Mutating an antibody Fv against a DRTGG domain-containing protein

The target is a DRTGG domain-containing protein from Erysipelotrichaceae bacterium.

Target sequence: MKISELIEKTGFSLATRNLETEAEVTGVYCGDLLSWVMGRGEPGQAWITVQVHNNVIAVALLREFSCVIIADGAMVSEDLIQKAEEEQLVLIESKLPVYETAQKLNALGL

Starting Fv: VH: EVQLQQSGADLVKPGASVKLSCTASGFTDDDYFLHWVKQRPEQGLEWIGRIYMEMAFIKYDPKFQGKATITTDTSSNTAYLQLSSLTSEDTAVYYCASFNFWSKTYEDYWGQGTSVTVSS VL: DIQMTQSPASLSASVGETVTITCRASGNIYKKLAWYQQKQGKSPQLLVYSASNLEDGVPSRFSGSGSGTQYSLKINSLQPEDFGSYYCQHVRISTTTFGGGTKLEIK

Here is the predicted structure of the unmutated complex.
Amino acid sequence: MKISELIEKTGFSLATRNLETEAEVTGVYCGDLLSWVMGRGEPGQAWITVQVHNNVIAVALLREFSCVIIADGAMVSEDLIQKAEEEQLVLIESKLPVYETAQKLNALGL
Amino acid sequence: EVQLQQSGADLVKPGASVKLSCTASGFTDDDYFLHWVKQRPEQGLEWIGRIYMEMAFIKYDPKFQGKATITTDTSSNTAYLQLSSLTSEDTAVYYCASFNFWSKTYEDYWGQGTSVTVSS
Amino acid sequence: DIQMTQSPASLSASVGETVTITCRASGNIYKKLAWYQQKQGKSPQLLVYSASNLEDGVPSRFSGSGSGTQYSLKINSLQPEDFGSYYCQHVRISTTTFGGGTKLEIK
Repeated sequence: MKISELIEKTGFSLATRNLETEAEVTGVYCGDLLSWVMGRGEPGQAWITVQVHNNVIAVALLREFSCVIIADGAMVSEDLIQKAEEEQLVLIESKLPVYETAQKLNALGL
Repeated sequence: EVQLQQSGADLVKPGASVKLSCTASGFTDDDYFLHWVKQRPEQGLEWIGRIYMEMAFIKYDPKFQGKATITTDTSSNTAYLQLSSLTSEDTAVYYCASFNFWSKTYEDYWGQGTSVTVSS
Repeated sequence: DIQMTQSPASLSASVGETVTITCRASGNIYKKLAWYQQKQGKSPQLLVYSASNLEDGVPSRFSGSGSGTQYSLKINSLQPEDFGSYYCQHVRISTTTFGGGTKLEIK
């Protein structure tokens, strides 16, 4: 499933509006403990987290996630968006809590 | 101060393998990348790949997959570049480098380069 | 991945001339571009970072400019020590891409 289809079907907001959204999403990883995410995340996954630190970008690039979904309405700063766009990392925002965000992706077959 | 010290020059036969080393000093922790860069005689710089030292996460340019193998010794701040099935196309200077993009100031560190000559 | 196209590949110029070297990126690189000088037998030396910031100790006759996909290095009033090779570099947090290089030779 392409990121663009995920956004359309979930109604989540694209934060990195200057990036293309044609990469494939092959699974989902949920977690906020960065050391655990570094050990367990897999390439192509969409990463659901409430973390909004710049380290989110480094972790996502190192694990080769397809996108990051910031859940629970956590505030995504303009600086984080700019840094993500510079690194070509797609950021998406969900106002839903983590479990409900994951449920929406699961309903799409992820 | 950060320093990258590379292993000495190698003269090797076609079909053999060679393993180059780059030892880093002066970093305060393992949260950094070591990159490998190839430069053939009278040619440009080619990025081979890198290793994230803290977790040993490795990424290659697709052009070097199967040719290059990057590894680390976790106890010695050393990264290795192994080149396999050597041909004349592998004759080059190989640099290790580190680029500190996220440190609020752009910092670059280069090793002195290691010359590899593939000769029959 | 972003491709970097550097031009010209070689350039002949006389001492005192002004030259410009260009790099074009296949997509927006947000000024994450460095310029290097390399002398024969030496490691590359940083000249410019973040597209336009001059590294400490680099002569003011060097200047970088550009944004989006188009970037330039300008060398005013060439000096004998300026002949050598020049490279642009797109810098990302965990990867990098070099331009093809420009060999600047004395005419």

All structures and outcomes here are predicted computationally, not measured by experiment.

The first design carries heavy p.Phe57Gly in CDR-H2 and light p.Tyr30Trp in CDR-L1 (numbering is sequential along each chain), and it ranks far worse than its parent, the starting Fv. In the parent, heavy Phe57 lies against target Leu62 and Arg63, and light Tyr30 against target Glu85 and Glu86. Glycine removes one ring while tryptophan enlarges the other. The mutant cannot be placed reliably on the target, so its contacts are unknown.

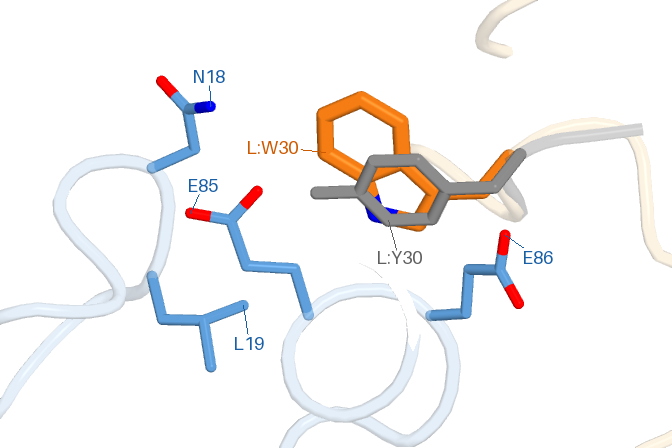
Light p.Tyr30Trp overlaid on the parent's pose near target Glu85 and Glu86, with the old side chain gray, the new one orange and target residues blue. Only one of the repeated predictions is pictured each time, with dashes for its possible hydrogen bonds; a bond that most other predictions lack is treated as absent in the text.

Pairing light p.Tyr30Asn with light p.Lys32Arg gives a large predicted loss, with no dependable binding pose. The parent's light Lys32, also in CDR-L1, rests on target Glu86. Arginine keeps the positive charge, while asparagine offers the target glutamates much less surface than tyrosine, but the two effects cannot be separated.

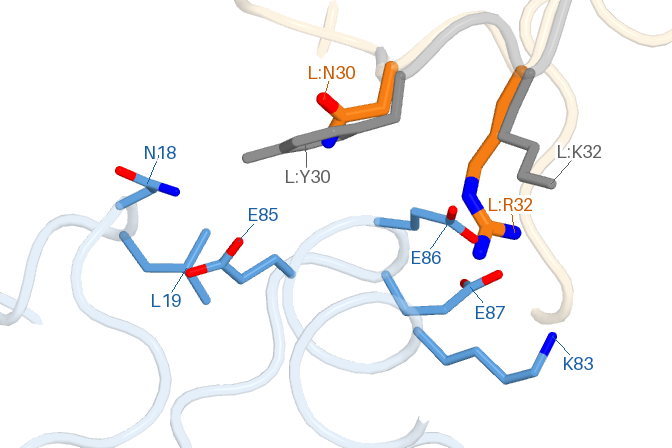
Light p.Tyr30Asn and p.Lys32Arg overlaid on the parent's pose, with target Glu85, Glu86 and Glu87.

With heavy p.Phe33Leu, heavy p.Phe57Leu and light p.Lys32Arg, the design ranks about level with the parent, which is retained. Each leucine takes over its phenylalanine's contacts: heavy Leu33 in CDR-H1 meets target Leu62, and heavy Leu57 meets target Leu62 and Arg63. Light Arg32 forms salt bridges with target Glu86 and Glu87, and heavy Trp102 picks up target Ala58. Aliphatic side chains can apparently replace both rings here, although the added contacts bring no net gain.

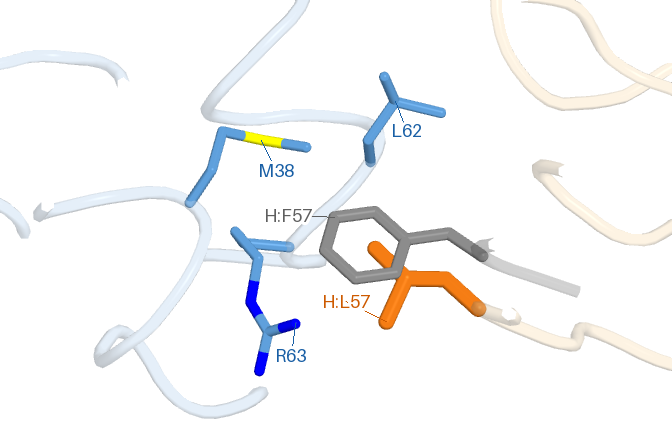
Heavy p.Phe57Leu beside target Met38, Leu62 and Arg63.

The combination of heavy p.Phe57Trp and p.Lys59Leu is strongly disfavored by the calculation, and no convincing complex emerges. Tryptophan may be too bulky for the spot beside target Leu62 and Arg63. Heavy Lys59 has no consistent contact in the parent, though leucine does remove a positive charge from CDR-H2.

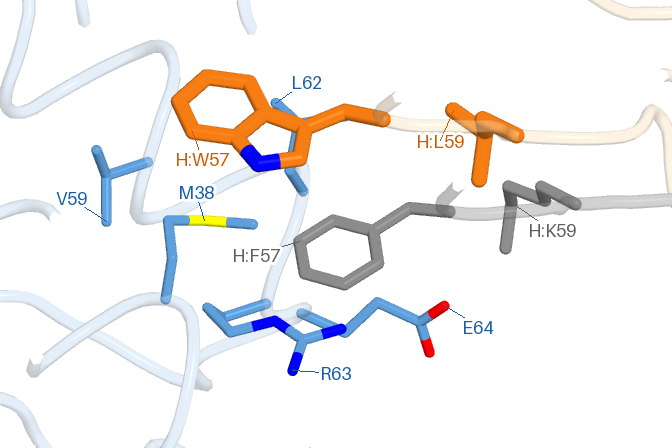
Heavy p.Phe57Trp and p.Lys59Leu with target Leu62, Arg63 and Glu64.

When CDR-H3 receives heavy p.Asn100Arg and p.Asp108Asn, the modelled interface deteriorates sharply and the pose becomes uncertain. Neither original residue steadily touches the target, so contacts do not explain this. The shift toward positive charge might disturb the loop.

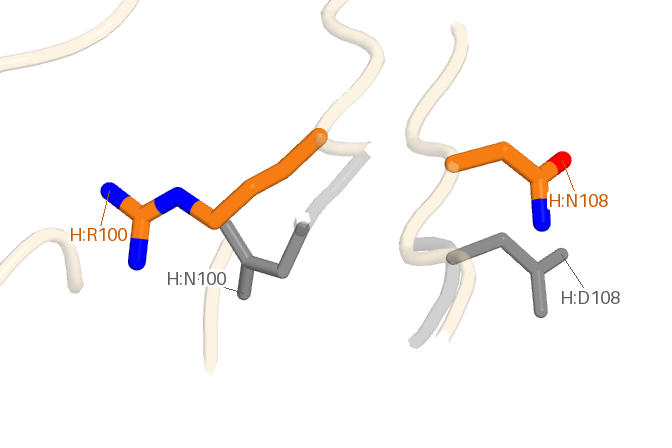
Heavy p.Asn100Arg and p.Asp108Asn, with no target residue near enough to show.

Heavy p.Phe57Leu plus light p.Lys32Arg ranks far worse than the parent. No reliable pose shows whether the contacts with target Leu62, Arg63 and Glu86 survive. This design differs from the level-ranking triple mutant only in lacking heavy p.Phe33Leu, so that mutation matters in this background. Heavy positions 33 and 57 share target Leu62, and their shapes may be coupled.

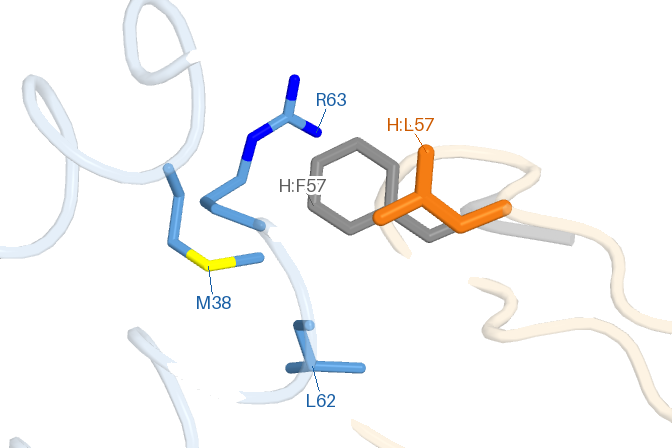
Heavy p.Phe57Leu near target Met38, Leu62 and Arg63.

Next come heavy p.Phe57Met and light p.Ile93Thr, together predicted to be very harmful. In the parent, light Ile93 of CDR-L3 nestles against target Ala58, Leu61 and Glu87, and its backbone hydrogen bonds to that glutamate. Smaller, polar threonine probably suits this partly hydrophobic patch less well, and methionine trades a rigid ring for a flexible chain. Without a trustworthy mutant pose, both remain guesses.

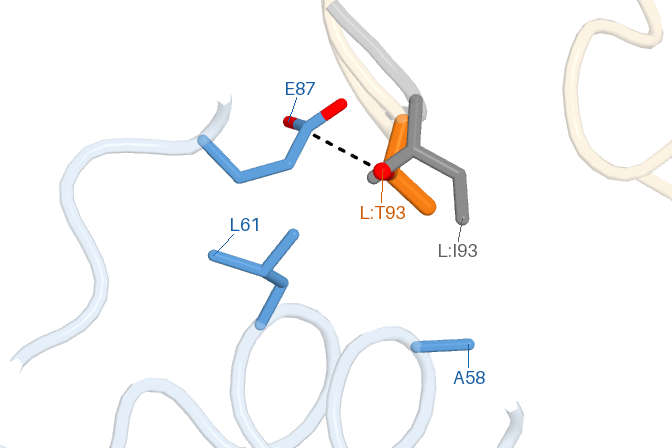
Light p.Ile93Thr with target Ala58, Leu61 and Glu87.

Light p.Tyr30Leu with light p.Ile93Phe also produces a large predicted loss and no settled pose. Phenylalanine stays hydrophobic, but its flat ring may not fit where isoleucine meets target Ala58 and Leu61. Leucine meanwhile gives up the aromatic surface beside target Glu85 and Glu86.

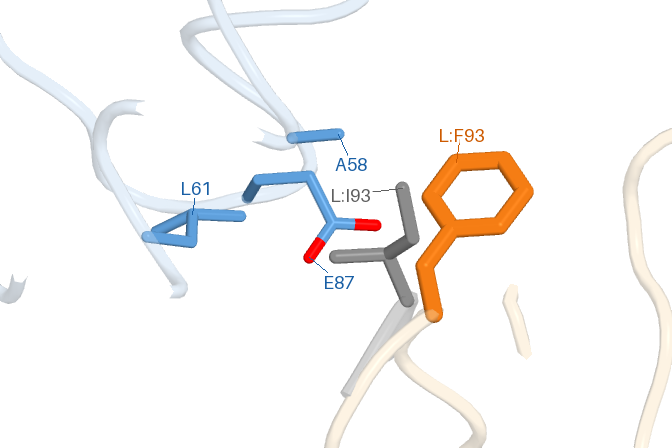
Light p.Ile93Phe overlaid on the parent's pose, beside target Ala58, Leu61 and Glu87.

A design with heavy p.Phe33Val and p.Arg50Ile ranks far worse, and its placement is unclear. Valine may be too short to reach target Leu62 as heavy Phe33 does. Heavy Arg50 in CDR-H2 has no regular target partner, so any effect there may be indirect.

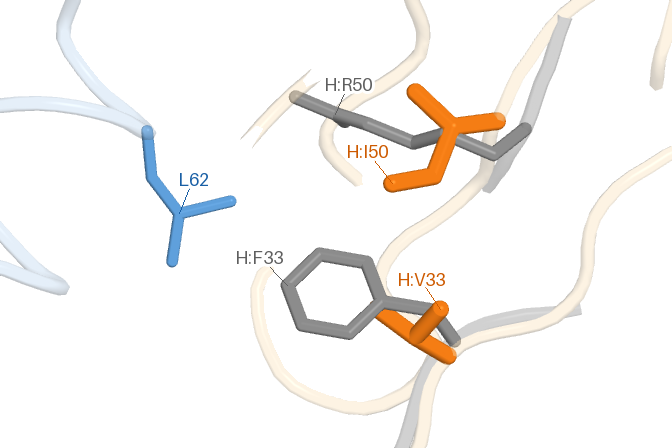
Heavy p.Phe33Val and p.Arg50Ile overlaid on the parent's pose, with target Leu62.

Combining heavy p.Phe33Val, heavy p.Lys59Arg and light p.Lys32Arg is strongly disfavored, leaving no credible pose. Both arginines preserve charge, including the one at the contact with target Glu86. Valine again shortens a side chain facing target Leu62, which makes it a suspect, but it is not tested alone.

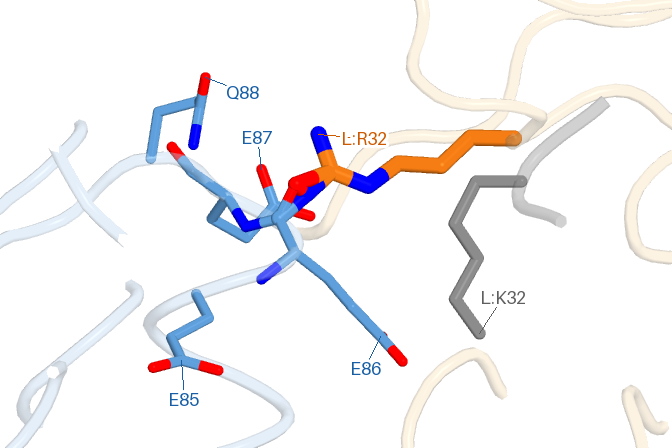
Light p.Lys32Arg with target Glu85, Glu86, Glu87 and Gln88.

With heavy p.Trp102Met and light p.Tyr30Phe, the modelled interface deteriorates greatly. The parent's heavy Trp102 in CDR-H3 covers target Asn54 and Ile57, and methionine lacks its broad surface. Light Tyr30 loses only its hydroxyl, though that could matter beside glutamates. The mutant's pose is too uncertain to tell.

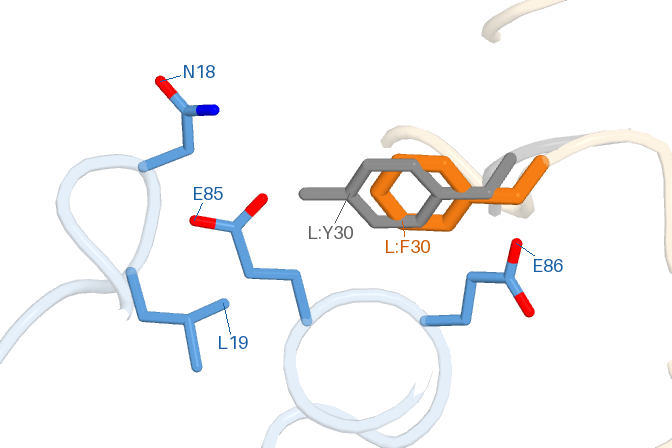
Light p.Tyr30Phe near target Asn18, Leu19, Glu85 and Glu86.

Heavy p.Lys104Glu together with light p.Ser94Asn ranks better and becomes the parent. Neither original residue has a steady contact. Light Asn94 in CDR-L3 now touches target Leu61 and hydrogen bonds to its backbone, plausibly because the amide reaches farther than serine's hydroxyl. Nearby, light Arg92 gains a hydrogen bond to the backbone of target Glu86, and light Ile93 reaches target Leu62. Heavy Glu104 in CDR-H3 finds no lasting partner, so the visible gains lie in the light chain, although the charge reversal could contribute.

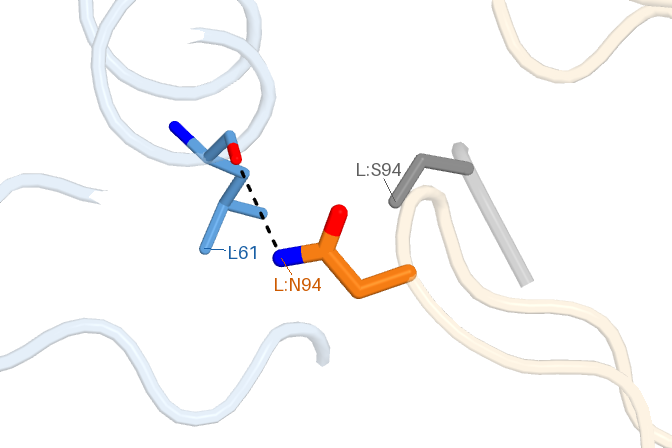
Light p.Ser94Asn beside target Leu61, with the old binder overlaid on the new pose.

On this new parent, heavy p.Phe57Asp and light p.Lys32Asn bring a large predicted loss and an unresolved pose. Aspartate puts a charge where the ring now touches hydrophobic target Met38 and Leu62, as well as Arg63. Asparagine removes the positive charge next to target Glu86. Either could be costly.

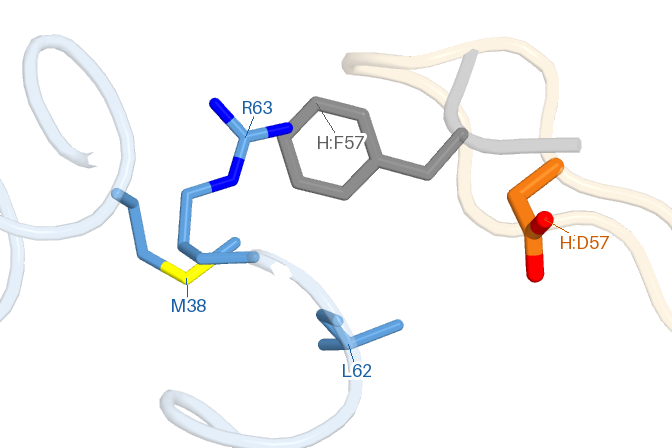
Heavy p.Phe57Asp with target Met38, Leu62 and Arg63.

The pair heavy p.Trp102Ile and light p.Ile93Val is predicted to be very harmful. In this parent, heavy Trp102 sits on target Ala58, and light Ile93 on target Ala58, Leu61, Leu62 and Glu87. Both replacements are smaller and may leave this shared patch underfilled, though there is no reliable pose to check.

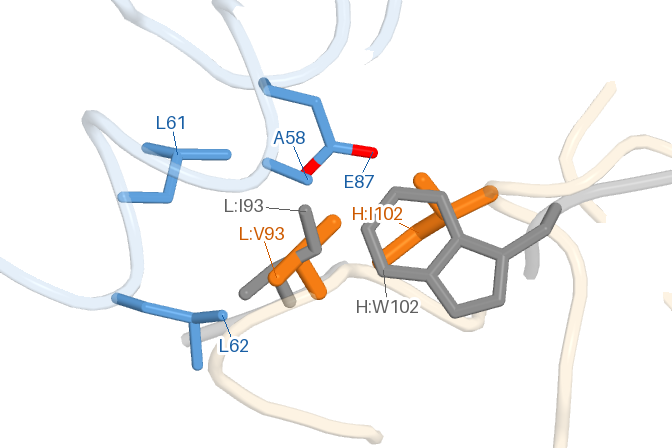
Light p.Ile93Val and heavy p.Trp102Ile with target Ala58, Leu61, Leu62 and Glu87.

Heavy p.Arg50Ala, heavy p.Tyr52Trp and light p.Tyr30Val together rank worse than the parent, and the pose shifts. In CDR-H2, heavy Trp52 keeps tyrosine's contacts with target Met38 and Leu62 and adds target Asn55, Ala58 and Val59. Heavy Asp31 gains a hydrogen bond to target Asn55, and heavy Met55 reaches target Leu34 and Ser35.

However, heavy Ala50 loses arginine's faint touch on target Leu62, and heavy Phe57 leaves target Arg63. Light Val30 only grazes target Gln88, whereas tyrosine lies along target Gln82, Glu85 and Glu86. Light Arg92 loses its hydrogen bond to target Glu86 and its packing on Glu87. The heavy chain's gains seem to come at the light chain's expense.

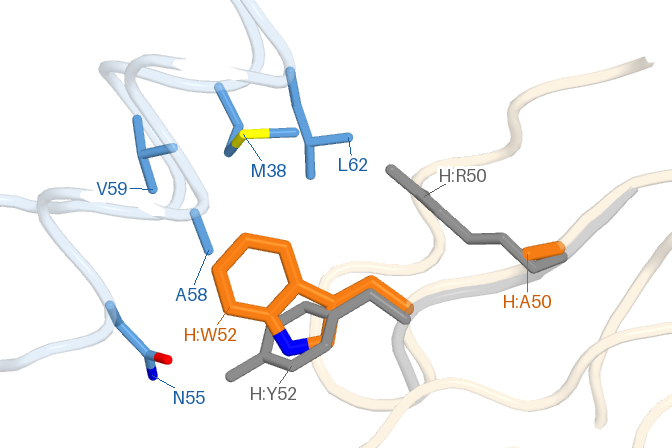
Heavy p.Tyr52Trp and p.Arg50Ala with target Met38, Asn55, Ala58, Val59 and Leu62, the old binder overlaid on the new pose.

With heavy p.Leu34Ile, p.Met55Arg and p.Phe57Leu, the modelled interface improves, and all three are carried forward. Heavy Arg55 lies against target Met38 as methionine did, presumably using its aliphatic stem. Heavy Leu57 keeps target Leu62 but loses Met38 and Arg63, and heavy position 34 has no steady contact before or after. Light Asn94 also loses its packing against target Leu61, so the contacts do not account for the gain.

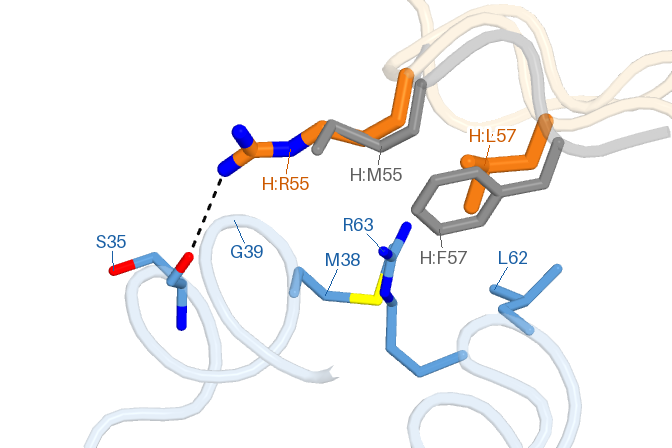
Heavy p.Phe57Leu and p.Met55Arg with target Met38, Leu62 and Arg63.

Adding heavy p.Asp30Thr and p.Phe101Arg yields a predicted gain, and both are kept. Heavy position 30 in CDR-H1 has no consistent contact either way, and heavy Arg101 in CDR-H3 loses phenylalanine's glancing touch on target Glu87. Contacts do not explain the result, although a more positive binder might suit this acidic stretch.

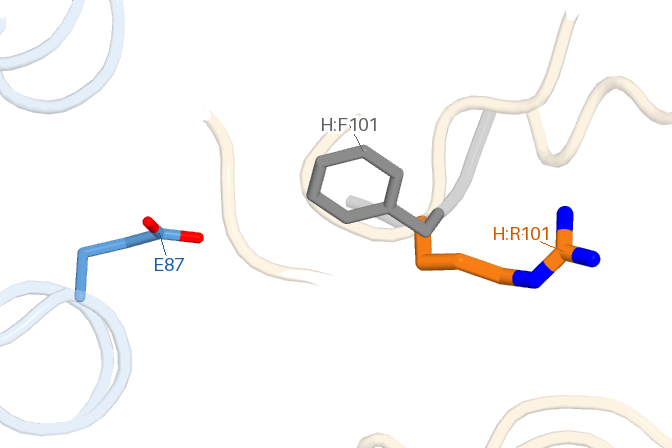
Heavy p.Phe101Arg near target Glu87.

This last design is the best overall. It ranks far better than the start, and its predicted interface is moderately confident. It carries heavy p.Asp30Thr, p.Leu34Ile, p.Met55Arg, p.Phe57Leu, p.Phe101Arg and p.Lys104Glu, plus light p.Ser94Asn.

Final Fv: VH: EVQLQQSGADLVKPGASVKLSCTASGFTDTDYFIHWVKQRPEQGLEWIGRIYMERALIKYDPKFQGKATITTDTSSNTAYLQLSSLTSEDTAVYYCASFNRWSETYEDYWGQGTSVTVSS VL: DIQMTQSPASLSASVGETVTITCRASGNIYKKLAWYQQKQGKSPQLLVYSASNLEDGVPSRFSGSGSGTQYSLKINSLQPEDFGSYYCQHVRINTTTFGGGTKLEIK

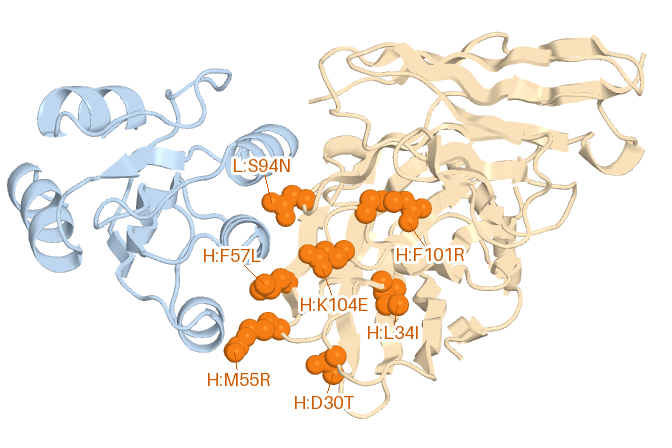
The final complex, with the target pale blue, the binder pale orange and side chains that differ from the start as orange spheres.

The predictions favor hydrophobic cover over target Met38, Ala58, Leu61 and Leu62. Heavy Phe33, Tyr52 and Leu57 gather around target Leu62, heavy Tyr52 and the long side chain of heavy Arg55 meet target Met38, and the broad ring of heavy Trp102 covers target Ala58. Light Ile93 links this patch to target Glu87, while the amide of light Asn94 bonds to the backbone of target Leu61. Phenylalanine or leucine can serve at heavy positions 33 and 57, depending on the other mutations present.

Around that patch, the favored design meets acidic residues with basic or polar aromatic side chains. Heavy Lys59 forms a salt bridge with target Glu64, and light Lys32 with target Glu86. Light Arg92 hydrogen bonds to target Gln88 and the backbone of Glu86, and light Tyr30 lies along target Gln82, Glu85 and Glu86.

Because the mutations come in groups, the warnings are tentative for any single position. The calculation disfavors every design that replaces light Tyr30, light Ile93 or heavy Trp102, as well as those with valine at heavy 33 or glycine, aspartate, methionine or tryptophan at heavy 57. It also argues against adding heavy chain contacts at the cost of the light chain's modelled hold on the acidic stretch.